# Shaping a minibinder for a glutathione S-transferase

The target, a glutathione S-transferase from Alphaproteobacteria: MTLTLFHSPGSCSDGIAYLLAELDVPHHVHVVNLPKGEHLQDSYRAANPKGKVPALRRADGSILTEFQAISFWLGRSFPQAGLIGDDLEDQARILELMDFMVASVHMRGFTFMKVPQKFIPDAEAQKALRAHGRAEVEKGLRHLSAVLGDKDFLMGRLTLAEAPAIYLLRWAVAAKVDMPDNMHALHDRLMARPAAQIAFPDG

The starting binder, 82 residues long: SNESVEELVEEFEEYAEEARELLDAGDADAEEVEYYIEEAMRTLDQIHGDEDGFPHNKEITEDDLDDLAEVITEARNRLENR

Structure prediction before any mutation:
């Protein structure tokens, strides 16, 4: 009857774990150990054929996948925190930020930077792809820095856009990616929130 | 529950050394060399992480990862050219 998050701590599913805490939504966590390849096992793929995290099992037993889709559904289902946005334009701008963060900064940036071997076997080509990925991450973080300006949050208040932002910033800090001072400040601000301490008890 | 990046690098190096020793001996069964190359690749994939997350990758430099990948490339080249 309750929600279950299929989650690998340290992965992009950190953003959904964080979002659930901000929304104060009762849920179970089912750990999918990515380092051990549990996402590739038949038992997990029976529930989620894509073999990815995050995935959300809803109260009716249905499985919802894809970061932005899960975030949107949670924001609409639990609107009391106001994270979904007030009107169509506000919601569209929140989704625009989320899509940029996931599709560009994560998938074209961090993925190439961190796992080039998934795409090409040649070691010299991997070095080139890694360098390209780092440049794309840094460019994406400069764009988000310009959007943030001197505001506390990307839309000027806490929204769903902070769900992908927190996992990207955690990765950027860990990888020592060059990013503007206000992006470091956003990272620190989000990590100081009670929801982040609930979602990330080990930091 | 999770191996450290140090443990995974040691595991990688063990598989890579087995492949190298077989190639150095000069009479190795290609399938046996391939087995150790593939186990080293699997271990390197664990060190890198996945598209959804990079838990060990944050503890090791990009240059270190490139160096590990080159070890595999060199072993495959030797196998193909023996």
């Amino acid at each position: 009857m309750t929600l279950t998050l299929f989650h690998s701590p340290g992965s992009c599913s950190d953003g959904i774990a964080y979002l659930l805490a901000e929304l104060d939504v009762p849920h179970h966590v089912h750990v999918v150990n990515l380092p051990k390849g549990e996402h590739l096992q038949d038992s997990y793929r029976a529930a989620n054929p894509k073999g990815k995290v995050p995935a959300l099992r809803r109260a009716d037993g249905s499985i919802l996948t894809e970061f932005q889709a899960i975030s949107f559904w949670l924001g609409r289902s639990f609107p009391q925190a106001g994270l979904i946005g007030d009107d169509l334009e506000d919601q569209a701008r929140i989704l625009e930020l989320m899509d940029f963060m996931v599709a560009s900064v994560h998938m074209r940036g961090f993925t190439f930077m961190k796992v080039p071997q998934k795409f090409i076997p040649d070691a010299e080509a991997q070095k080139a792809l890694r360098a390209h990925g780092r440049a794309e991450v840094e460019k994406g973080l400069r764009h988000l820095s310009a959007v943030l300006g001197d505001k506390d949050f990307l839309m000027g208040r806490l929204t769903l856009a902070e769900a992908p932002a927190i996992y990207l910033l955690r990765w950027a800090v860990a990888a020592k990616v060059d990013m503007p001072d206000n992006m470091h400040a956003l990272h620190d601000r989000l990590m100081a929130r009670p929801a982040a301490q609930i979602a990330f008890p080990d930091g | 529950s999770n191996e450290s990046v140090e443990e995974l690098v040691e595991e990688f190096e063990e598989y890579a050394e087995e492949a190298r020793e077989l190639l150095d001996a000069g009479d190795a069964d290609a399938e046996e060399v391939e087995y150790y190359i593939e186990e080293a690749m699997r271990t390197l994939d664990q060190i890198h992480g996945d598209e959804d997350g990079f838990p060990h990758n944050k503890e090791i430099t990009e240059d270190d990862l490139d160096d590990l990948a080159e070890v595999i490339t060199e072993a495959r080249n030797r196998l193909e050219n023996r």

The target site is mostly helical. It combines basic residues (Lys52, Lys114, Lys118, Lys127, Arg130, Arg134), nonpolar ones (Pro35, Phe110, Val115, Trp171, Ala175) and the acidic Asp122 and Glu124. All structures and outcomes here are computed predictions, untested by experiment.

## S1G + D52E

Could S1G + D52E cost the binder some of its grip?

Result: Yes, the predicted grip loosens. Both changes sit in loops, one removing a side chain and the other lengthening an acid. Neither design docks reliably, so contacts cannot explain the difference.

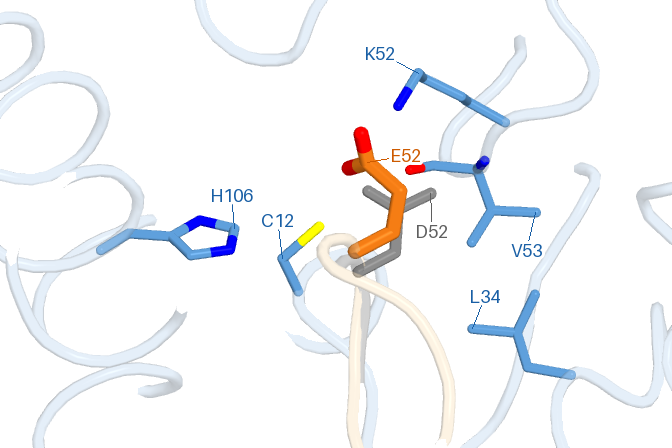
D52E near target Cys12, Lys52 and Val53, with the old side chain gray, the new one orange and target residues blue. Only one of the repeated predictions is pictured each time, with dashes for its possible hydrogen bonds; the text follows the consensus of the predictions, so the two can differ.

## S1G + H48A

If the starting design acquires S1G + H48A, which way does binding move?

Result: Upward, the prediction says. The binder now finds a defined position, with Ala48 in helix 2 grazing target Lys114, Val115 and Gln117. Gly1 makes no lasting contact, so a better fit for the small alanine is plausible, though unproven. Both changes carry forward.

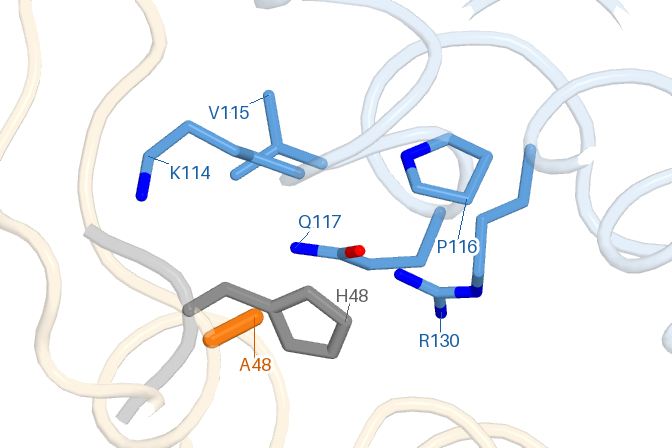
H48A near target Lys114, Val115 and Gln117.

## G53R + N57W

In what direction, if any, would G53R + N57W move binding?

Result: Sharply downward in the model. In the best design so far, loop residues Gly53 and Asn57 both brush target Lys114. The mutant has no reliable placement, perhaps because the loop cannot house such bulk.

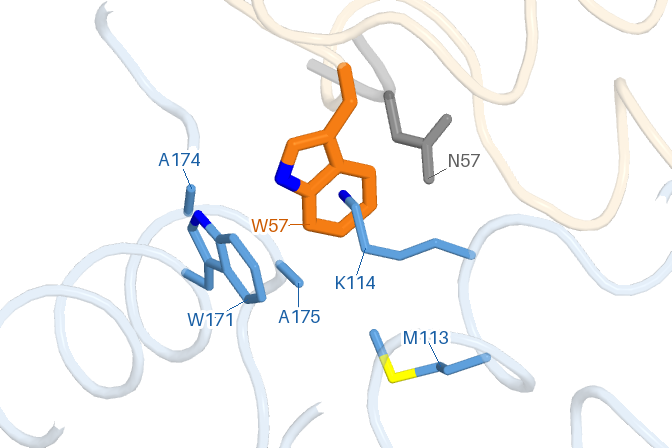
N57W overlaid on the earlier pose, near target Lys114 and Trp171.

## D50F + F54I

Does binding survive D50F + F54I intact?

Result: No, predicted binding weakens greatly, and docking becomes uncertain. In the binder's loop, Asp50 rests against target Leu34 and hydrogen-bonds to His39, a bond phenylalanine's side chain cannot make. Binder Phe54 only skims the target, but losing its ring may also matter.

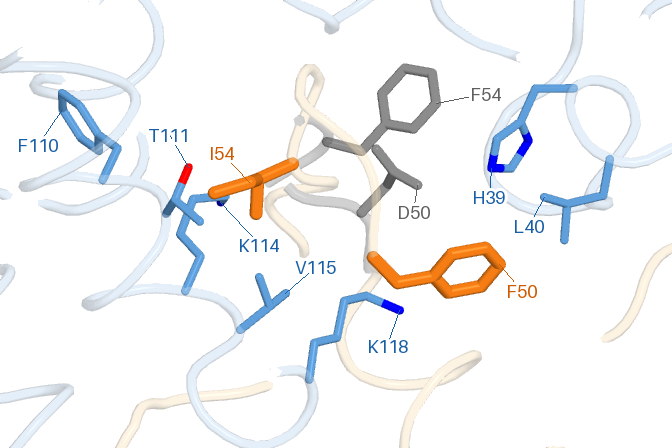
D50F + F54I overlaid on the earlier pose, near target His39 and Phe110.

## G53P + D66Q

Could G53P + D66Q loosen the binder's hold?

Result: Yes, the modelled hold is far looser, with no settled orientation. Glutamine lacks the charge that lets Asp66, in helix 3, form a salt bridge with target Arg130, and proline stiffens the loop at 53. Either could be responsible.

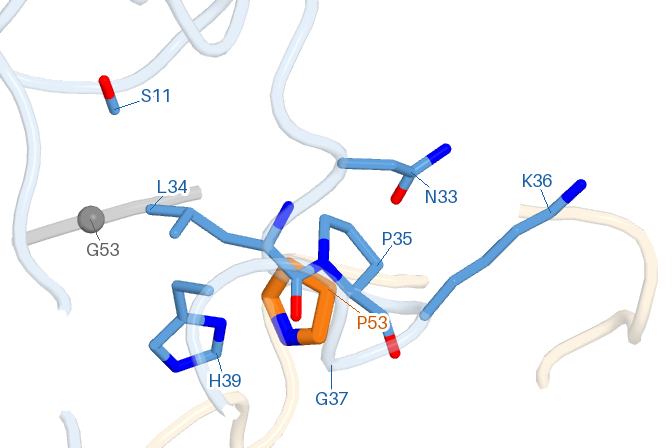
G53P overlaid on the earlier pose, near target Ser11 and Leu34.

## F54W + D66E

Supposing the best design so far takes on F54W + D66E, where does binding go?

Result: Steeply downward, by prediction, and the binder loses its clear placement. Beforehand, Phe54 grazes target Lys114 and Asp66 pairs with target Arg130. Both changes preserve chemical class while adding size, which suggests a tight fit at one or both positions.

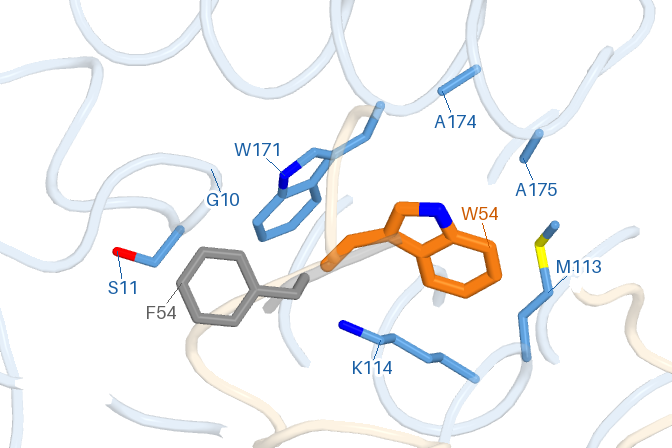
F54W near target Ser11, Lys114 and Trp171.

## N2Y + T73E

Which way, if any, would N2Y + T73E shift binding?

Result: Strongly upward in the model. Tyr2 lies against target Asn33 and Pro35, whereas Asn2 has no stable partner. In helix 3, Glu73 trades threonine's hydrogen bond to the target's Ala123 backbone for packing, despite the nearby negative Asp122. Elsewhere, binder Asp50 leaves target Leu34 and gains a salt bridge to Lys118. This bridge and the aromatic contact may explain the gain. Both changes are kept.

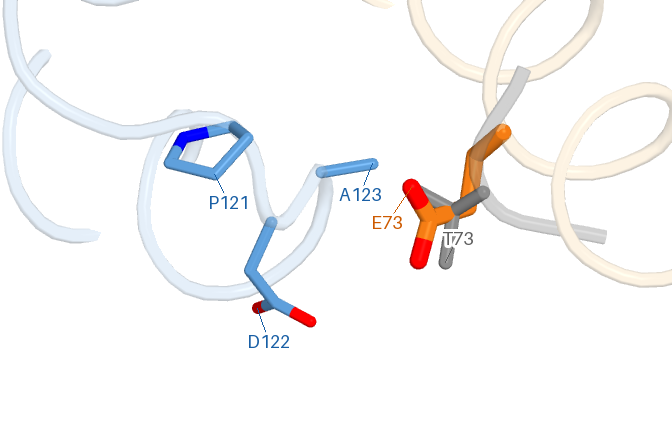
T73E near target Pro121, Asp122 and Ala123.

## A48Q + E73Y

Does binding come through A48Q + E73Y intact?

Result: No, it is predicted to weaken severely. Gln48 adds hydrogen bonds to target Gln117 and Arg130, while Tyr73 keeps touching target Ala123 and removes a charge repulsion. These apparently helpful contacts do not explain the loss.

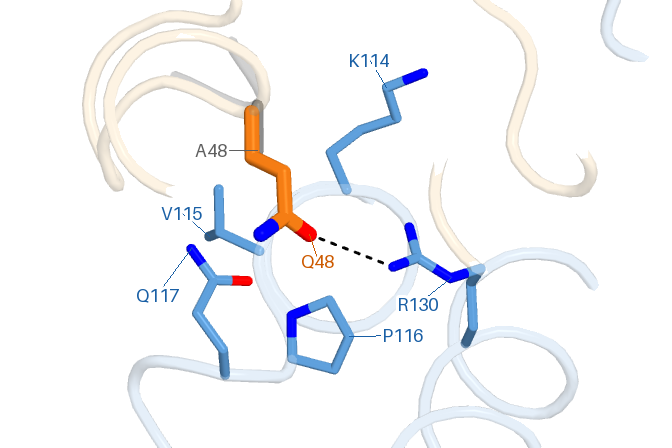
A48Q near target Gln117 and Arg130.

## G49R + D50E

Could G49R + D50E cost the binder some grip?

Result: Yes, much of its predicted grip goes, along with any dependable placement. In the loop, Gly49 lies near target Lys118, and Asp50 engages target His39 and Lys118. Arginine may repel that lysine, or the longer acid may overshoot its partners.

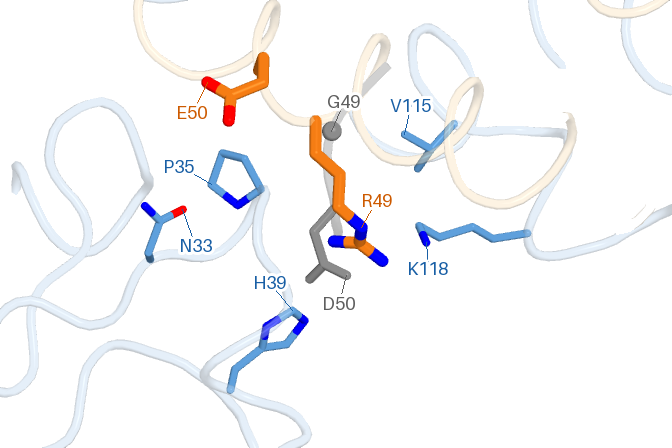
G49R + D50E overlaid on the earlier pose, near target His39 and Lys118.

## I60R + D66N

If the best design so far acquires I60R + D66N, which way does binding move?

Result: Far downward, as modelled, with docking unresolved. Arginine puts positive charge where loop residue Ile60 brushes target Lys114, and asparagine neutralizes Asp66, the partner of target Arg130. Both seem ill suited to this basic surface.

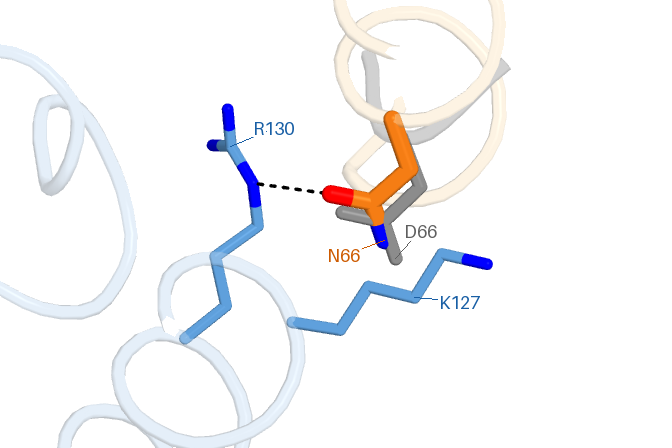
D66N near target Lys127 and Arg130.

## L44M + N57I

In what direction, if any, would L44M + N57I move binding?

Result: Markedly upward, by prediction. Met44 in helix 2 reaches target Gln117, which Leu44 no longer contacts steadily. Ile57 gives up asparagine's hydrogen bonds to target Lys114 and the Trp171 backbone, and nestles against Trp171 and Ala175. Improved packing may outweigh these losses and that of binder Glu70's salt bridge to target Lys127. Both changes carry forward.

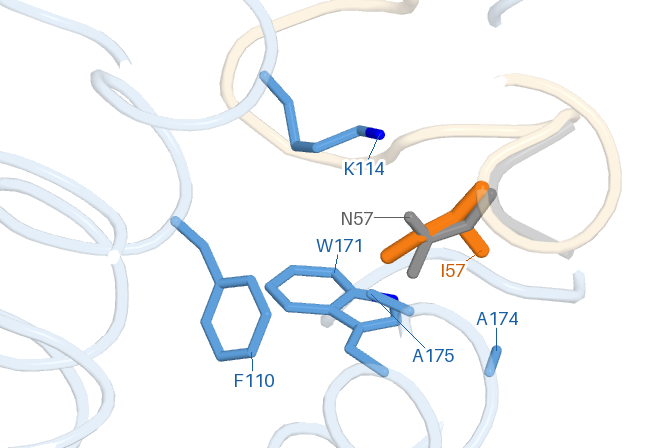
N57I near target Trp171 and Ala175.

## M44Q + E51K

Does binding survive M44Q + E51K intact?

Result: No, computed binding falls steeply, and no clear docking remains. Besides replacing the methionine at target Gln117, the mutant reverses the charge of loop residue Glu51, probably turning its salt bridge with target Lys52 into repulsion.

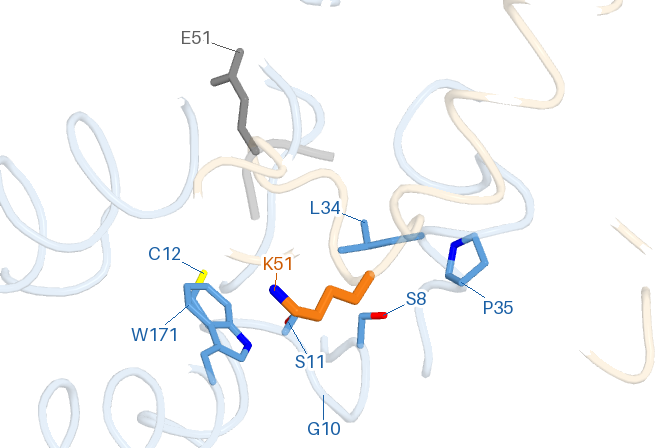
E51K overlaid on the earlier pose, near target Ser11, Cys12 and Leu34.

## E62F + E73T

Could E62F + E73T loosen the binder's hold?

Result: Yes, the predicted hold slackens greatly. In helix 3, Phe62 touches target Met113, Lys114, Arg130 and Arg134 but forfeits glutamate's salt bridge to Arg134. Thr73 stays on target Ala123, while binder Arg76 loses its hydrogen bond to target Pro121. Extra packing apparently fails to replace these polar links.

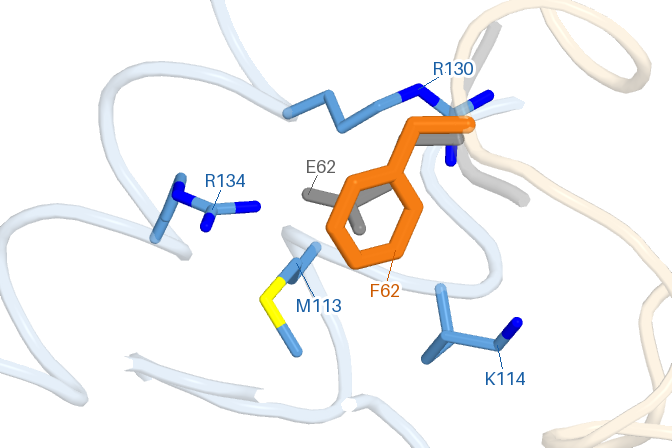
E62F near target Met113, Arg130 and Arg134.

## D52W + P55I

Supposing D52W + P55I enters the best design so far, where does binding go?

Result: Far downward in the model. Trp52 keeps the loop's backbone hydrogen bond with target Cys12 but loses aspartate's bond to the target's Val53 backbone. Ile55 meets target Pro35 as proline does. The lost bond, lost charge or looser loop could each contribute.

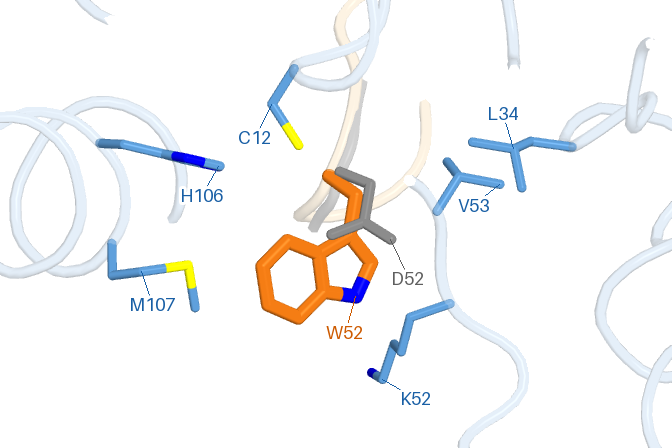
D52W near target Cys12, Lys52 and Val53.

## Y2F + L65W

Which way, if any, would Y2F + L65W shift binding?

Result: Sharply downward, by prediction. Phe2 still covers target Pro35. Trp65 in helix 3 extends beyond target Arg130 to Gln117, while binder Met44 loses that glutamine and binder Glu62 and Arg76 also shed contacts. The large ring may be displacing its neighbors.

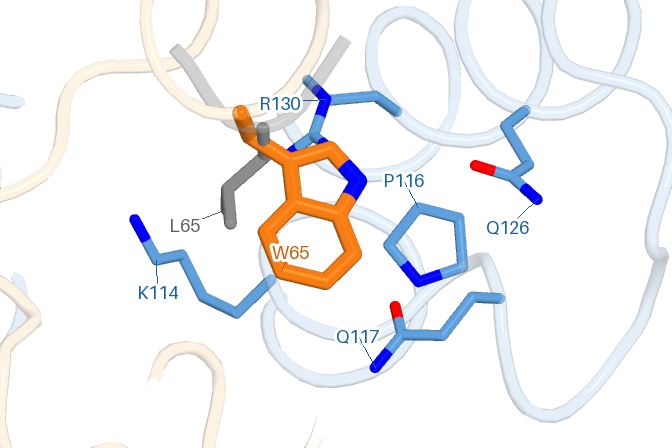
L65W near target Gln117 and Arg130.

## K58E + E73D

Does binding come through K58E + E73D intact?

Result: Yes, predicted binding is about the same. Loop position 58 only skims the target near Ala174 with either charge, and Asp73 reproduces glutamate's contacts with target Ala123. The changes are not kept.

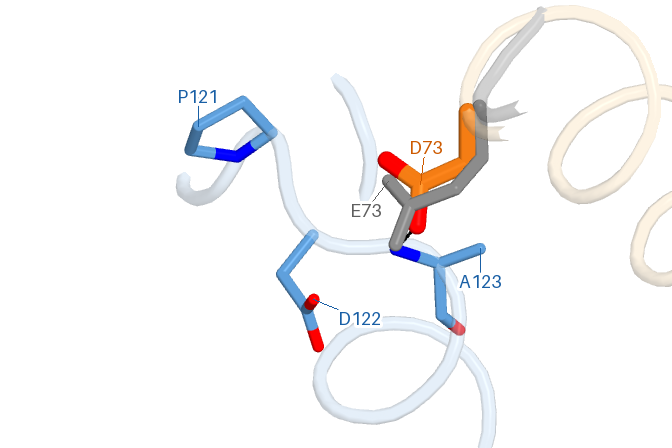
E73D near target Asp122 and Ala123.

## What does this target want?

The best design overall carries S1G + N2Y + L44M + H48A + N57I + T73E and is predicted to bind far better than the start.

Its sequence: GYESVEELVEEFEEYAEEARELLDAGDADAEEVEYYIEEAMRTMDQIAGDEDGFPHIKEITEDDLDDLAEVIEEARNRLENR

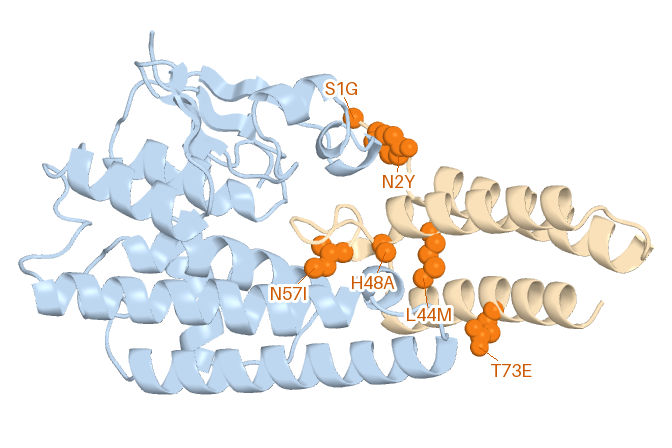
The final complex, target pale blue and binder pale orange, with side chains that differ from the start as orange spheres.

The predictions favor acidic side chains facing the target's basic ones. Binder Asp45 and Asp50 pair with target Lys118, Glu51 with target Lys52, Glu62 with target Arg134, and Asp66 with target Arg130. Binder Asp52 ties the loop to the target backbone at Cys12 and Val53.

They also favor well-fitted packing: Tyr2 on target Pro35, Met44 on target Gln117, Leu65 on target Arg130, and Phe54 and Ile57 around target Trp171. Small residues appear to suit binder positions 48, 49 and 53, while 58 tolerates charge reversal and 73 accepts either acid.

The predictions disfavor neutralizing or reversing the salt-bridging acids, lengthening the binder's aspartates at 50, 52 and 66, and crowding the interface with tryptophan. Because every mutant combines two changes, these preferences at single positions remain inferences.